The starting design is an antibody Fv against membrane-bound lytic murein transglycosylase C from Vibrionaceae, possibly a single domain of it. All structures and binding effects here come from computation, not experiment.

Target: MQVIPKTAGADVFNLVKKKPGIPTKEYLFDPANNIDTGAAYFHILKTRYLRDVKNPTSLHFSMISAYNGGTGGVLSTFHPDRKVAMNKLNSMQPKQVYDALTTQHPKGEARRYVQKVLYFQKDFNEGKL

Starting design: VH: QVQLVQSGAEVKKPGSSVKVSCKASGGSFIFSVLSWVRQAPGQGLEWMGGIVPILGETNYAQKFQGRVTITADESTSTAYMELSSLRSEDTAVYYCARGNLFNRELAFWGQGTLVTVSS VL: DIQMTQSPSSLSASVGDRVTITCRASQSVDDFLNWYQQKPGKAPKLLIYAADKLRSGVPSRFSGSGSGTDFTLTISSLQPEDFATYYCQQEYQVIYTFGQGTKVEIK

Predicted complex (target, then binder):
């Protein structure tokens, strides 16, 4: 299933927020909760693992990349040291962040994933799909 | 109940390779964050690397880069760690340990696998 | 790699004592710090995550504090089952590192 990160993830996350608290480890390891997993993952990326990304558009690109290739891939695109990676990412314009994630991410699939998701989202918003 | 069961102890010669398995039960295997941690006799814990199966993400400690390969087989819910070019200082207990995408701390540990490297 | 230095390397204490173990990171790890307990011949057990959050089922005499570079594990009233080696571990970086451990022995 191709995720439209801004819309689909947010909608599923809103449904999950009606449940008590952040999902426990036991909840996430239960197959019956698989529908909630994508929204919970976007939530934890935004609130913890990528929380230092300041620009909302850059955060959006980084979350898309991390959803496919993990936060480690996002960080190593910029620098092996997390603090340096975040400083570098935050010093860039969103276009530069996009370019780095689509050309320099260590995983080819993640590079293509960011492109595909954003092209799909653009086409959907413009009525082409 | 989340459980990690590792393969049995091994005795290896210098220069050879060892592959330790870690079978996970309970929870969703693909959303796991699986790490390999070793402990030489009388020594502390040393993180070797880890894998997140659904993301295909692998990371290795620099000390082991080039000698360690960590893989996962979703169909059997099993992670593997292979260490090549073994030396006597690789004698240790090797643990697999498990978190998940949302809580990456190492909450669940296997029983450990003793690997002895001797001439 | 981020170096994690624990202090002391070992200590002797009596049942009922308040025990404090420190962990210093070579650079900020924010609150991405975990504490583990290990008894001889056993796998480590997670006690504290996110610097100060107690894992479910861990006795309340254990607590964690700190952020950035300096962290503390406290056992408010040491019990016989608490004689073990304690490790801090950072997950701030992609490559995790453990402290060298602090052995808590009976006096």
């Amino acid at each position: 299933m191709q995720v439209i990160p801004k819309t689909a993830g947010a909608d599923v996350f809103n449904l999950v927020k009606k449940k008590p608290g952040i999902p426990t480890k036991e909840y996430l390891f239960d197959p019956a909760n698989n529908i909630d997993t994508g929204a919970a993952y976007f939530h934890i990326l935004k609130t913890r693992y990528l929380r230092d990304v300041k620009n909302p558009t850059s955060l959006h690109f980084s979350m898309i990349s991390a959803y496919n290739g993990g936060t480690g891939g996002v960080l190593s695109t910029f620098h092996p040291d997390r603090k340096v990676a975040m400083n570098k990412l935050n010093s860039m314009q969103p276009k530069q962040v996009y370019d780095a994630l689509t050309t320099q991410h260590p995983k080819g699939e993640a590079r293509r994933y960011v492109q595909k998701v954003l092209y799909f989202q653009k086409d959907f918003n413009e009525g082409k799909l | 109940q989340v459980q990690l069961v590792q393969s049995g102890a091994e005795v290896k010669k210098p220069g050879s390779s060892v592959k330790v398995s870690c079978k996970a039960s309970g929870g969703s295997f693909i959303f796991s964050v699986l790490s390999w941690v070793r402990q030489a006799p009388g020594q502390g814990l040393e993180w070797m690397g880890g894998i997140v199966p659904i993301l295909g993400e692998t990371n290795y400690a620099q000390k082991f880069q080039g000698r360690v390969t960590i893989t996962a087989d979703e169909s059997t819910s099993t992670a593997y760690m292979e260490l090549s070019s073994l030396r006597s200082e690789d004698t240790a207990v090797y643990y697999c340990a498990r978190g998940n995408l949302f809580n990456r701390e190492l909450a669940f540990w296997g029983q450990g696998t003793l690997v002895t490297v001797s001439s | 790699d981020i170096q994690m230095t624990q202090s002391p390397s070992s200590l002797s204490a009596s049942v009922g004592d308040r025990v404090t173990i420190t962990c210093r990171a070579s650079q900020s790890v924010d609150d991405f710090l975990n504490w583990y307990q290990q008894k001889p011949g056993k796998a480590p057990k997670l006690l504290i995550y996110a610097a100060d959050k107690l894992r479910s089922g861990v006795p309340s005499r254990f607590s964690g504090s700190g952020s950035g570079t300096d962290f503390t594990l406290t056992i408010s009233s040491l019990q016989p089952e608490d004689f073990a080696t304690y490790y801090c571990q950072q997950e701030y970086q992609v490559i995790y590192t453990f402290g060298q451990g602090t052995k808590v022995e009976i006096k």

Numbering runs sequentially along each chain. Heavy-chain Phe102, in CDR-H3, rests against the target's helical residues Leu28, Thr37, Ala40, Tyr41 and Ile44, while CDR-H2 reaches target Asn68, Gly70 and Lys107. Light-chain Asp30 and Asp31 form salt bridges in the target's Arg48/Arg51 patch. Each mutant is compared with the template, the best design so far.

## Mutant 1: CDR-H2 and CDR-H3

Do heavy-chain I54R, L55V, G56R and N100D together make binding tighter, looser or the same?

Prediction: Tighter, and all four enter the template. The pose shifts. Val55 packs against target Asn68 and Gly69, and the backbone hydrogen bond to target Lys107 passes from position 55 to Arg56. Asp100 gives up target Phe29, Arg54 has no steady contact, and light-chain Glu91 gains a salt bridge to target Arg48. No single change can take the credit.

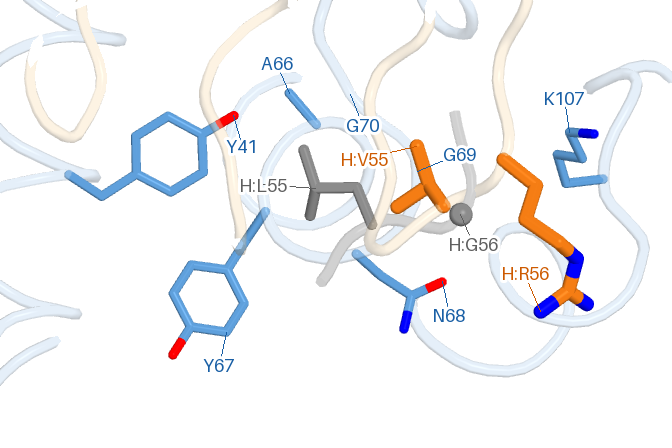
Heavy-chain L55V and G56R near target Asn68, Gly69 and Lys107, with old side chains gray, new ones orange and target residues blue. Each close-up shows one of several predicted models, with close polar atoms joined by dashes; the description keeps to bonds found in a majority of the models.

## Mutant 2: CDR-L1

Is light-chain F32K a good or bad idea for binding?

Prediction: A very bad idea, with no reliable pose found. Phe32 lies against target Arg48, Tyr49, Arg51 and Arg82. Lysine probably fails because it replaces a flat packing surface with a positive charge among arginines.

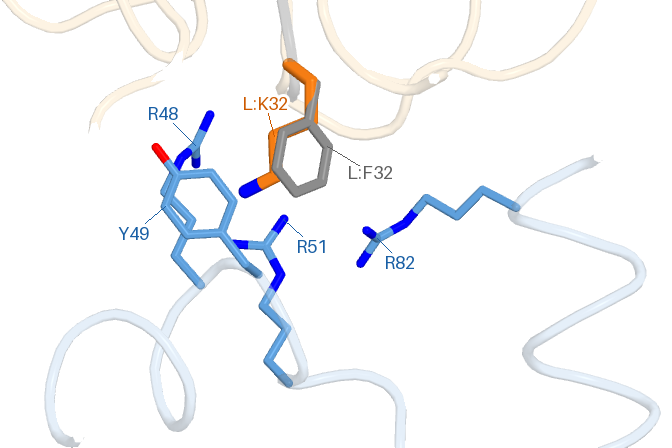
Light-chain F32K, laid onto the template's pose, with target Arg48, Tyr49, Arg51 and Arg82.

## Mutant 3: CDR-L2

Would you call light-chain S56L affinity-enhancing, affinity-reducing or affinity-neutral?

Prediction: About neutral, so the template stands. Ser56 has no steady contact, and leucine only grazes target Lys18 in a shifted pose, presumably burying too little surface to matter.

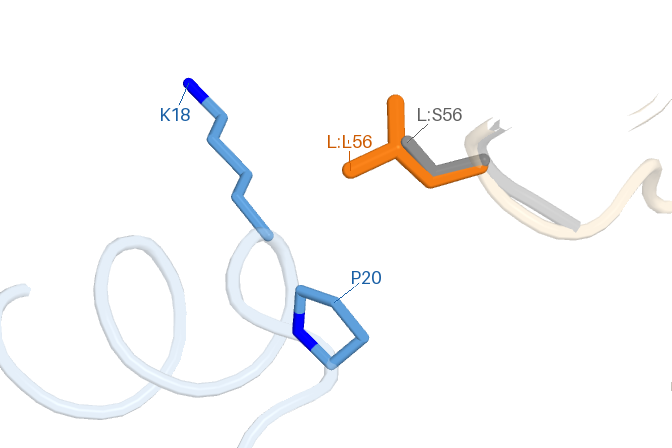
Light-chain S56L near target Lys18 and Pro20, with the template laid onto the new pose.

## Mutant 4: both chains

What is your verdict on heavy-chain F31H, N103V and R104E with light-chain Y92I?

Prediction: Looser. His31 trades packing on target Tyr41 for a hydrogen bond to the Tyr67 backbone. Val103 packs on target Lys25 and Ile44, and Glu104 keeps target Tyr49 while adding bonds to Thr71 and Arg82. Light-chain Ile92 holds target Arg82 but loses Lys83. Elsewhere, heavy-chain Phe102 loses target Ile44. The new polar bonds may not repay the lost packing, but the changes cannot be separated.

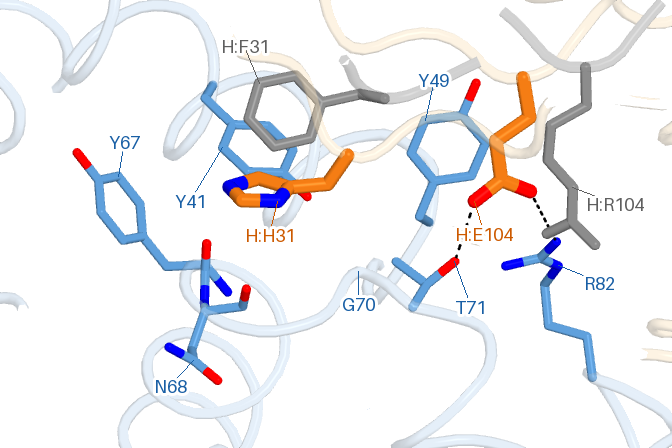
Heavy-chain R104E and F31H with target Tyr41, Tyr49, Tyr67, Thr71 and Arg82.

## Mutant 5: CDR-H2

Does heavy-chain T58I help or hurt?

Prediction: It helps, and Ile58 joins the template. Neither residue steadily touches the target, and the shifted pose even loses the salt bridge from light-chain Glu91 to target Arg48. The contacts do not explain this gain.

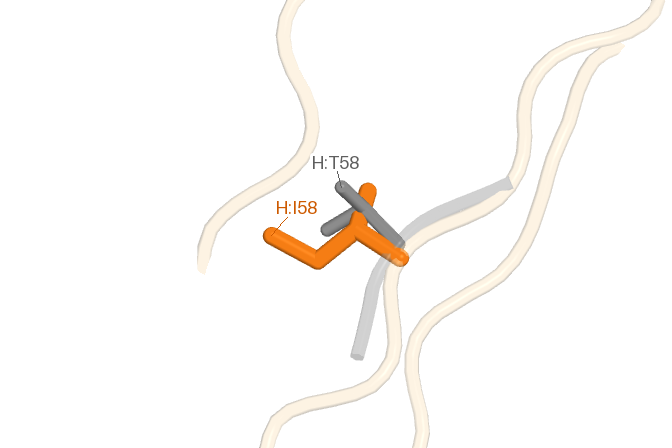
Heavy-chain T58I, with the template laid onto the new pose and no target residue close enough to draw.

## Mutant 6: CDR-H3

Does heavy-chain N103D enhance affinity, reduce it or leave it alone?

Prediction: It reduces affinity. Asn103 only brushes target Lys25, Leu28 and Tyr49, whereas aspartate forms a salt bridge with Lys25. However, the pose moves, and heavy-chain Arg56 loses a salt bridge that it makes to target Glu109 in the template. The local gain may come at the expense of the wider fit.

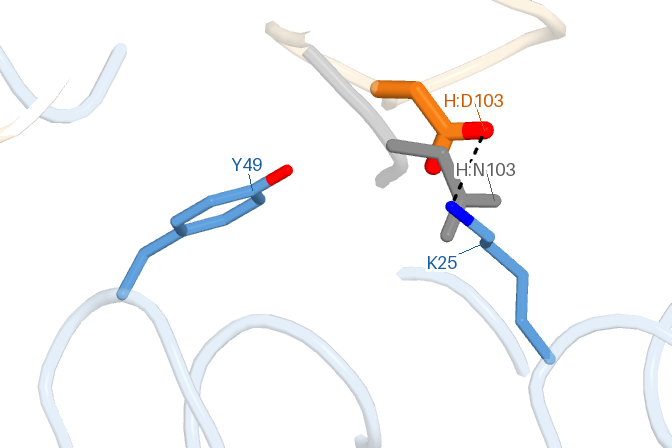
Heavy-chain N103D with target Lys25 and Tyr49, the template laid onto the new pose.

## Mutant 7: CDR-H1

Is binding tighter, looser or the same with heavy-chain S28F?

Prediction: About the same, and the template keeps serine. Ser28 has no steady contact, while phenylalanine packs on target Lys25 as the pose shifts. Leaning on a flexible lysine may be worth little.

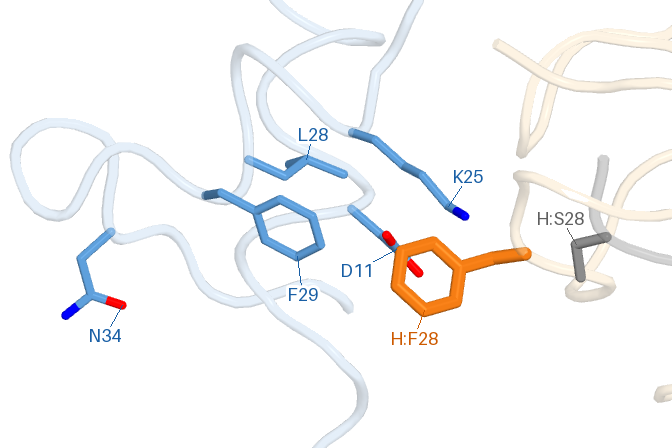
Heavy-chain S28F near target Lys25, Leu28 and Phe29.

## Mutant 8: both chains

Is it a good idea to combine heavy-chain R54M, R56I and N103Y with light-chain F32W?

Prediction: No, binding drops sharply and the pose becomes uncertain. In the template, Arg54 now hydrogen-bonds to the target's Tyr67 backbone, and Arg56 engages target Lys107 and Glu109. Both charges disappear, while larger rings replace Asn103 and light-chain Phe32, which packs on target Arg48 and Tyr49. Lost polar bonds or crowding could be responsible.

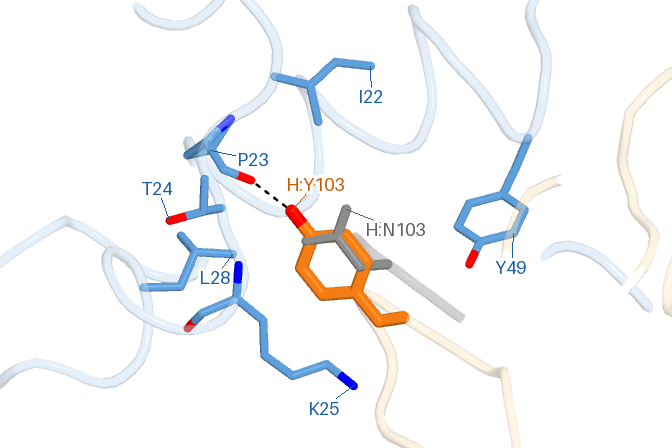
Heavy-chain N103Y near target Lys25, Leu28 and Tyr49.

## Mutant 9: CDR-H3

How would you categorise heavy-chain F102R?

Prediction: Affinity-reducing. Phenylalanine contacts target Leu28, Thr37, Ala40, Tyr41 and Ile44, but arginine keeps only Ala40 in a shifted pose. This largely nonpolar surface seems poorly suited to a charged side chain.

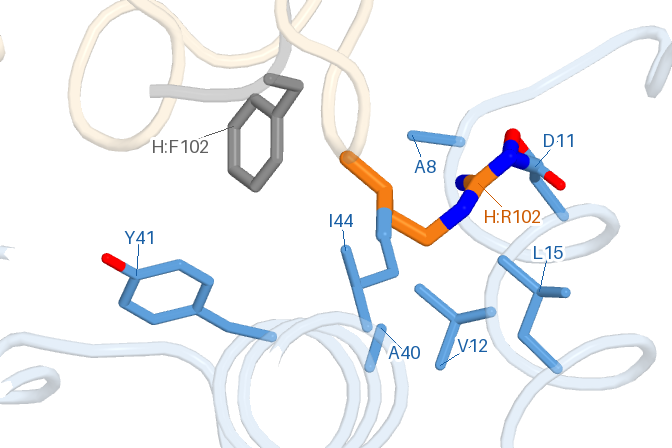
Heavy-chain F102R with target Ala40, Tyr41 and Ile44.

## Mutant 10: CDR-H1

What is your verdict on heavy-chain F31M?

Prediction: Tighter, so Met31 is carried forward. Phe31 packs on target Thr37, and methionine keeps that contact while adding Leu28. Its flexible, nonpolar chain probably follows this surface better than a rigid ring.

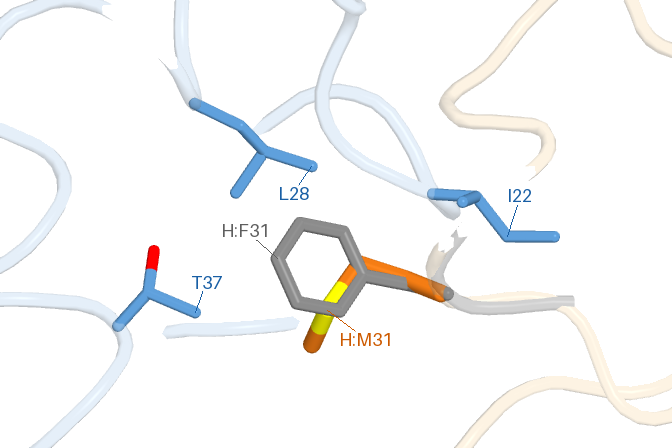
Heavy-chain F31M with target Ile22, Leu28 and Thr37, the template laid onto the new pose.

## Mutant 11: CDR-H2 and CDR-H3

Do heavy-chain R54I, V55L, F102L and R104P help or hurt as a set?

Prediction: They hurt badly, leaving no dependable pose. In the template, Arg54 bonds to target Tyr67, Val55 lies along Asn68 to Gly70, Phe102 covers Thr37, Ala40 and Tyr41, and Arg104 holds Tyr49 and Thr71. Proline lacks a backbone NH and could distort the loop, but any of the changes may contribute.

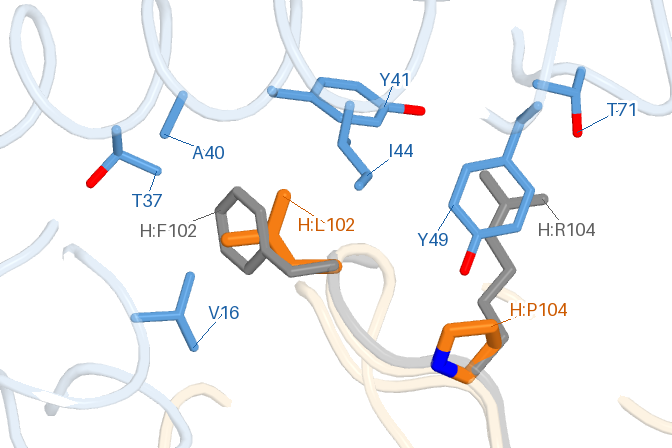
Heavy-chain F102L and R104P, laid onto the template's pose, with target Ala40, Tyr41, Tyr49 and Thr71.

## Mutant 12: CDR-H2

Is heavy-chain R54I alone affinity-enhancing, affinity-reducing or affinity-neutral?

Prediction: Strongly affinity-reducing. Arginine's hydrogen bond to the target's Tyr67 backbone vanishes, and isoleucine merely grazes target Met1. Although the starting design has isoleucine here, the template appears to depend on a long hydrogen-bond donor. That loss could also account for mutants 8 and 11.

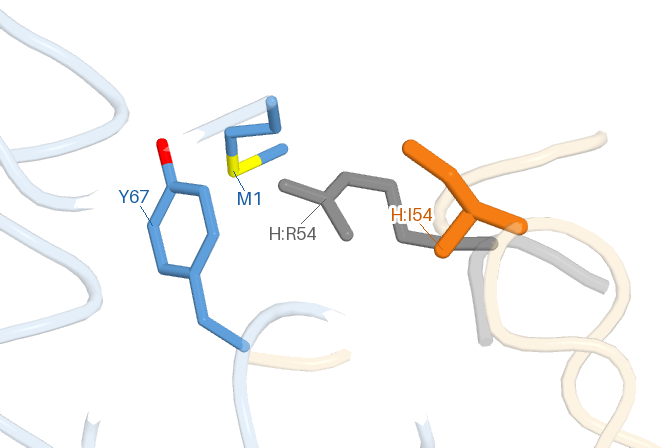
Heavy-chain R54I with target Met1 and Tyr67.

## Mutant 13: the heavy-chain loops

Do heavy-chain L34I, R54I, I58T and F102L tighten binding, loosen it or leave it unchanged?

Prediction: They loosen it greatly. Positions 34 and 58 make no steady contact before or after. The pose shifts, Ile54 again lacks the bond to target Tyr67, and Leu102 retains target Ala40 and Tyr41 but loses Thr37. Since R54I is so costly by itself, this says little about the other changes.

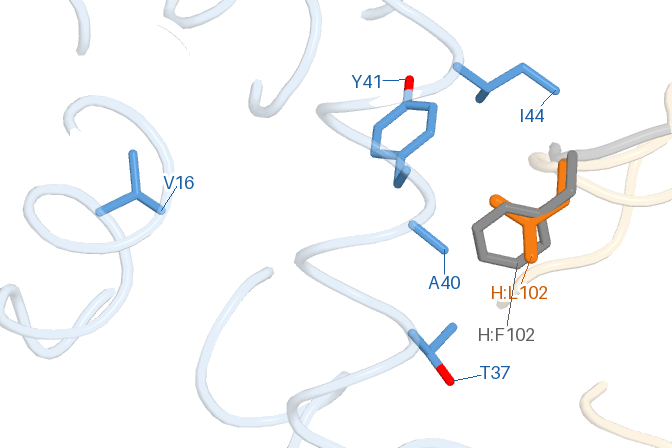
Heavy-chain F102L with target Thr37, Ala40 and Tyr41.

## Mutant 14: CDR-H3

Is heavy-chain R104L a good or bad idea?

Prediction: A very bad idea, and no trustworthy pose emerges. Arg104 packs on target Tyr49, makes a backbone hydrogen bond with it, and hydrogen-bonds to Thr71. Leucine offers no polar tip. Glutamate keeps these contacts in mutant 4, suggesting that polarity matters here, though that mutant is also predicted to bind less well.

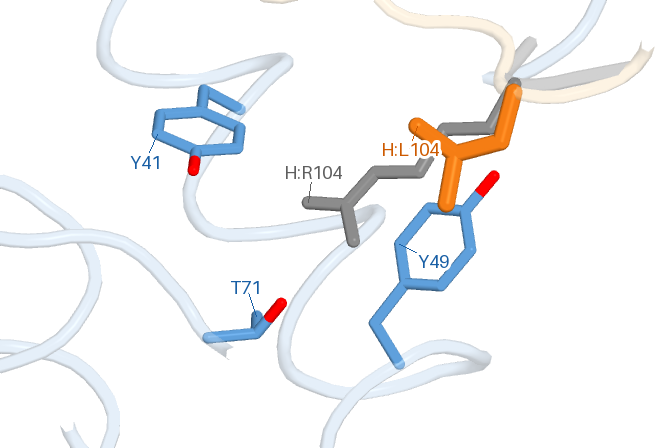
Heavy-chain R104L, laid onto the template's pose, with target Tyr41, Tyr49 and Thr71.

## What the predictions favor

The best design is mutant 10, carrying heavy-chain F31M, I54R, L55V, G56R, T58I and N100D. It is predicted to bind far better than the start, with a confidently modelled interface.

Final design: VH: QVQLVQSGAEVKKPGSSVKVSCKASGGSFIMSVLSWVRQAPGQGLEWMGGIVPRVREINYAQKFQGRVTITADESTSTAYMELSSLRSEDTAVYYCARGDLFNRELAFWGQGTLVTVSS VL: DIQMTQSPSSLSASVGDRVTITCRASQSVDDFLNWYQQKPGKAPKLLIYAADKLRSGVPSRFSGSGSGTDFTLTISSLQPEDFATYYCQQEYQVIYTFGQGTKVEIK

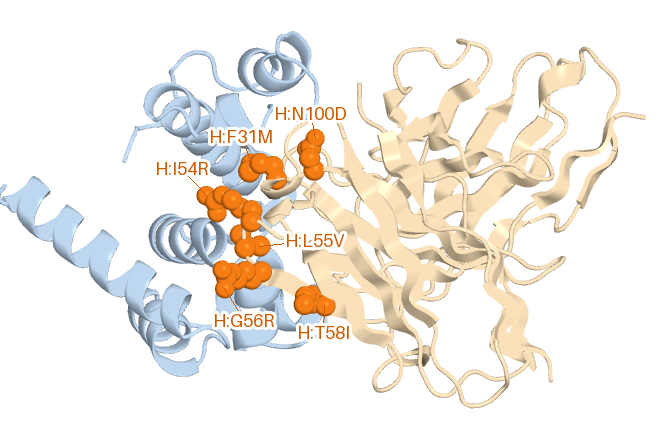
The final complex, with the target pale blue, the binder pale orange and side chains that differ from the start as orange spheres.

The predictions favor nonpolar packing on the target's Leu28, Thr37, Ala40 and Tyr41, supplied by heavy-chain Met31, Leu101 and Phe102. They also favor long polar side chains at heavy-chain 54 and 104, where arginines reach the target's Tyr67 backbone and Thr71. Heavy-chain Val55 and Arg56 hold the target's Asn68 to Gly70 stretch and Lys107, though neither change is tested alone.

On the light chain, aromatic Phe32 suits target Arg48, Tyr49 and Arg82. Light-chain Asp30 and Asp31 supply complementary charge, and Tyr92 and Gln93 engage the target's Asp81/Arg82 segment.

The changes to avoid are positive charge at light-chain 32 or heavy-chain 102, aliphatic replacements at heavy-chain 54 or 104, and aspartate at heavy-chain 103. Extra hydrophobic bulk at heavy-chain 28 or light-chain 56 brings no predicted benefit.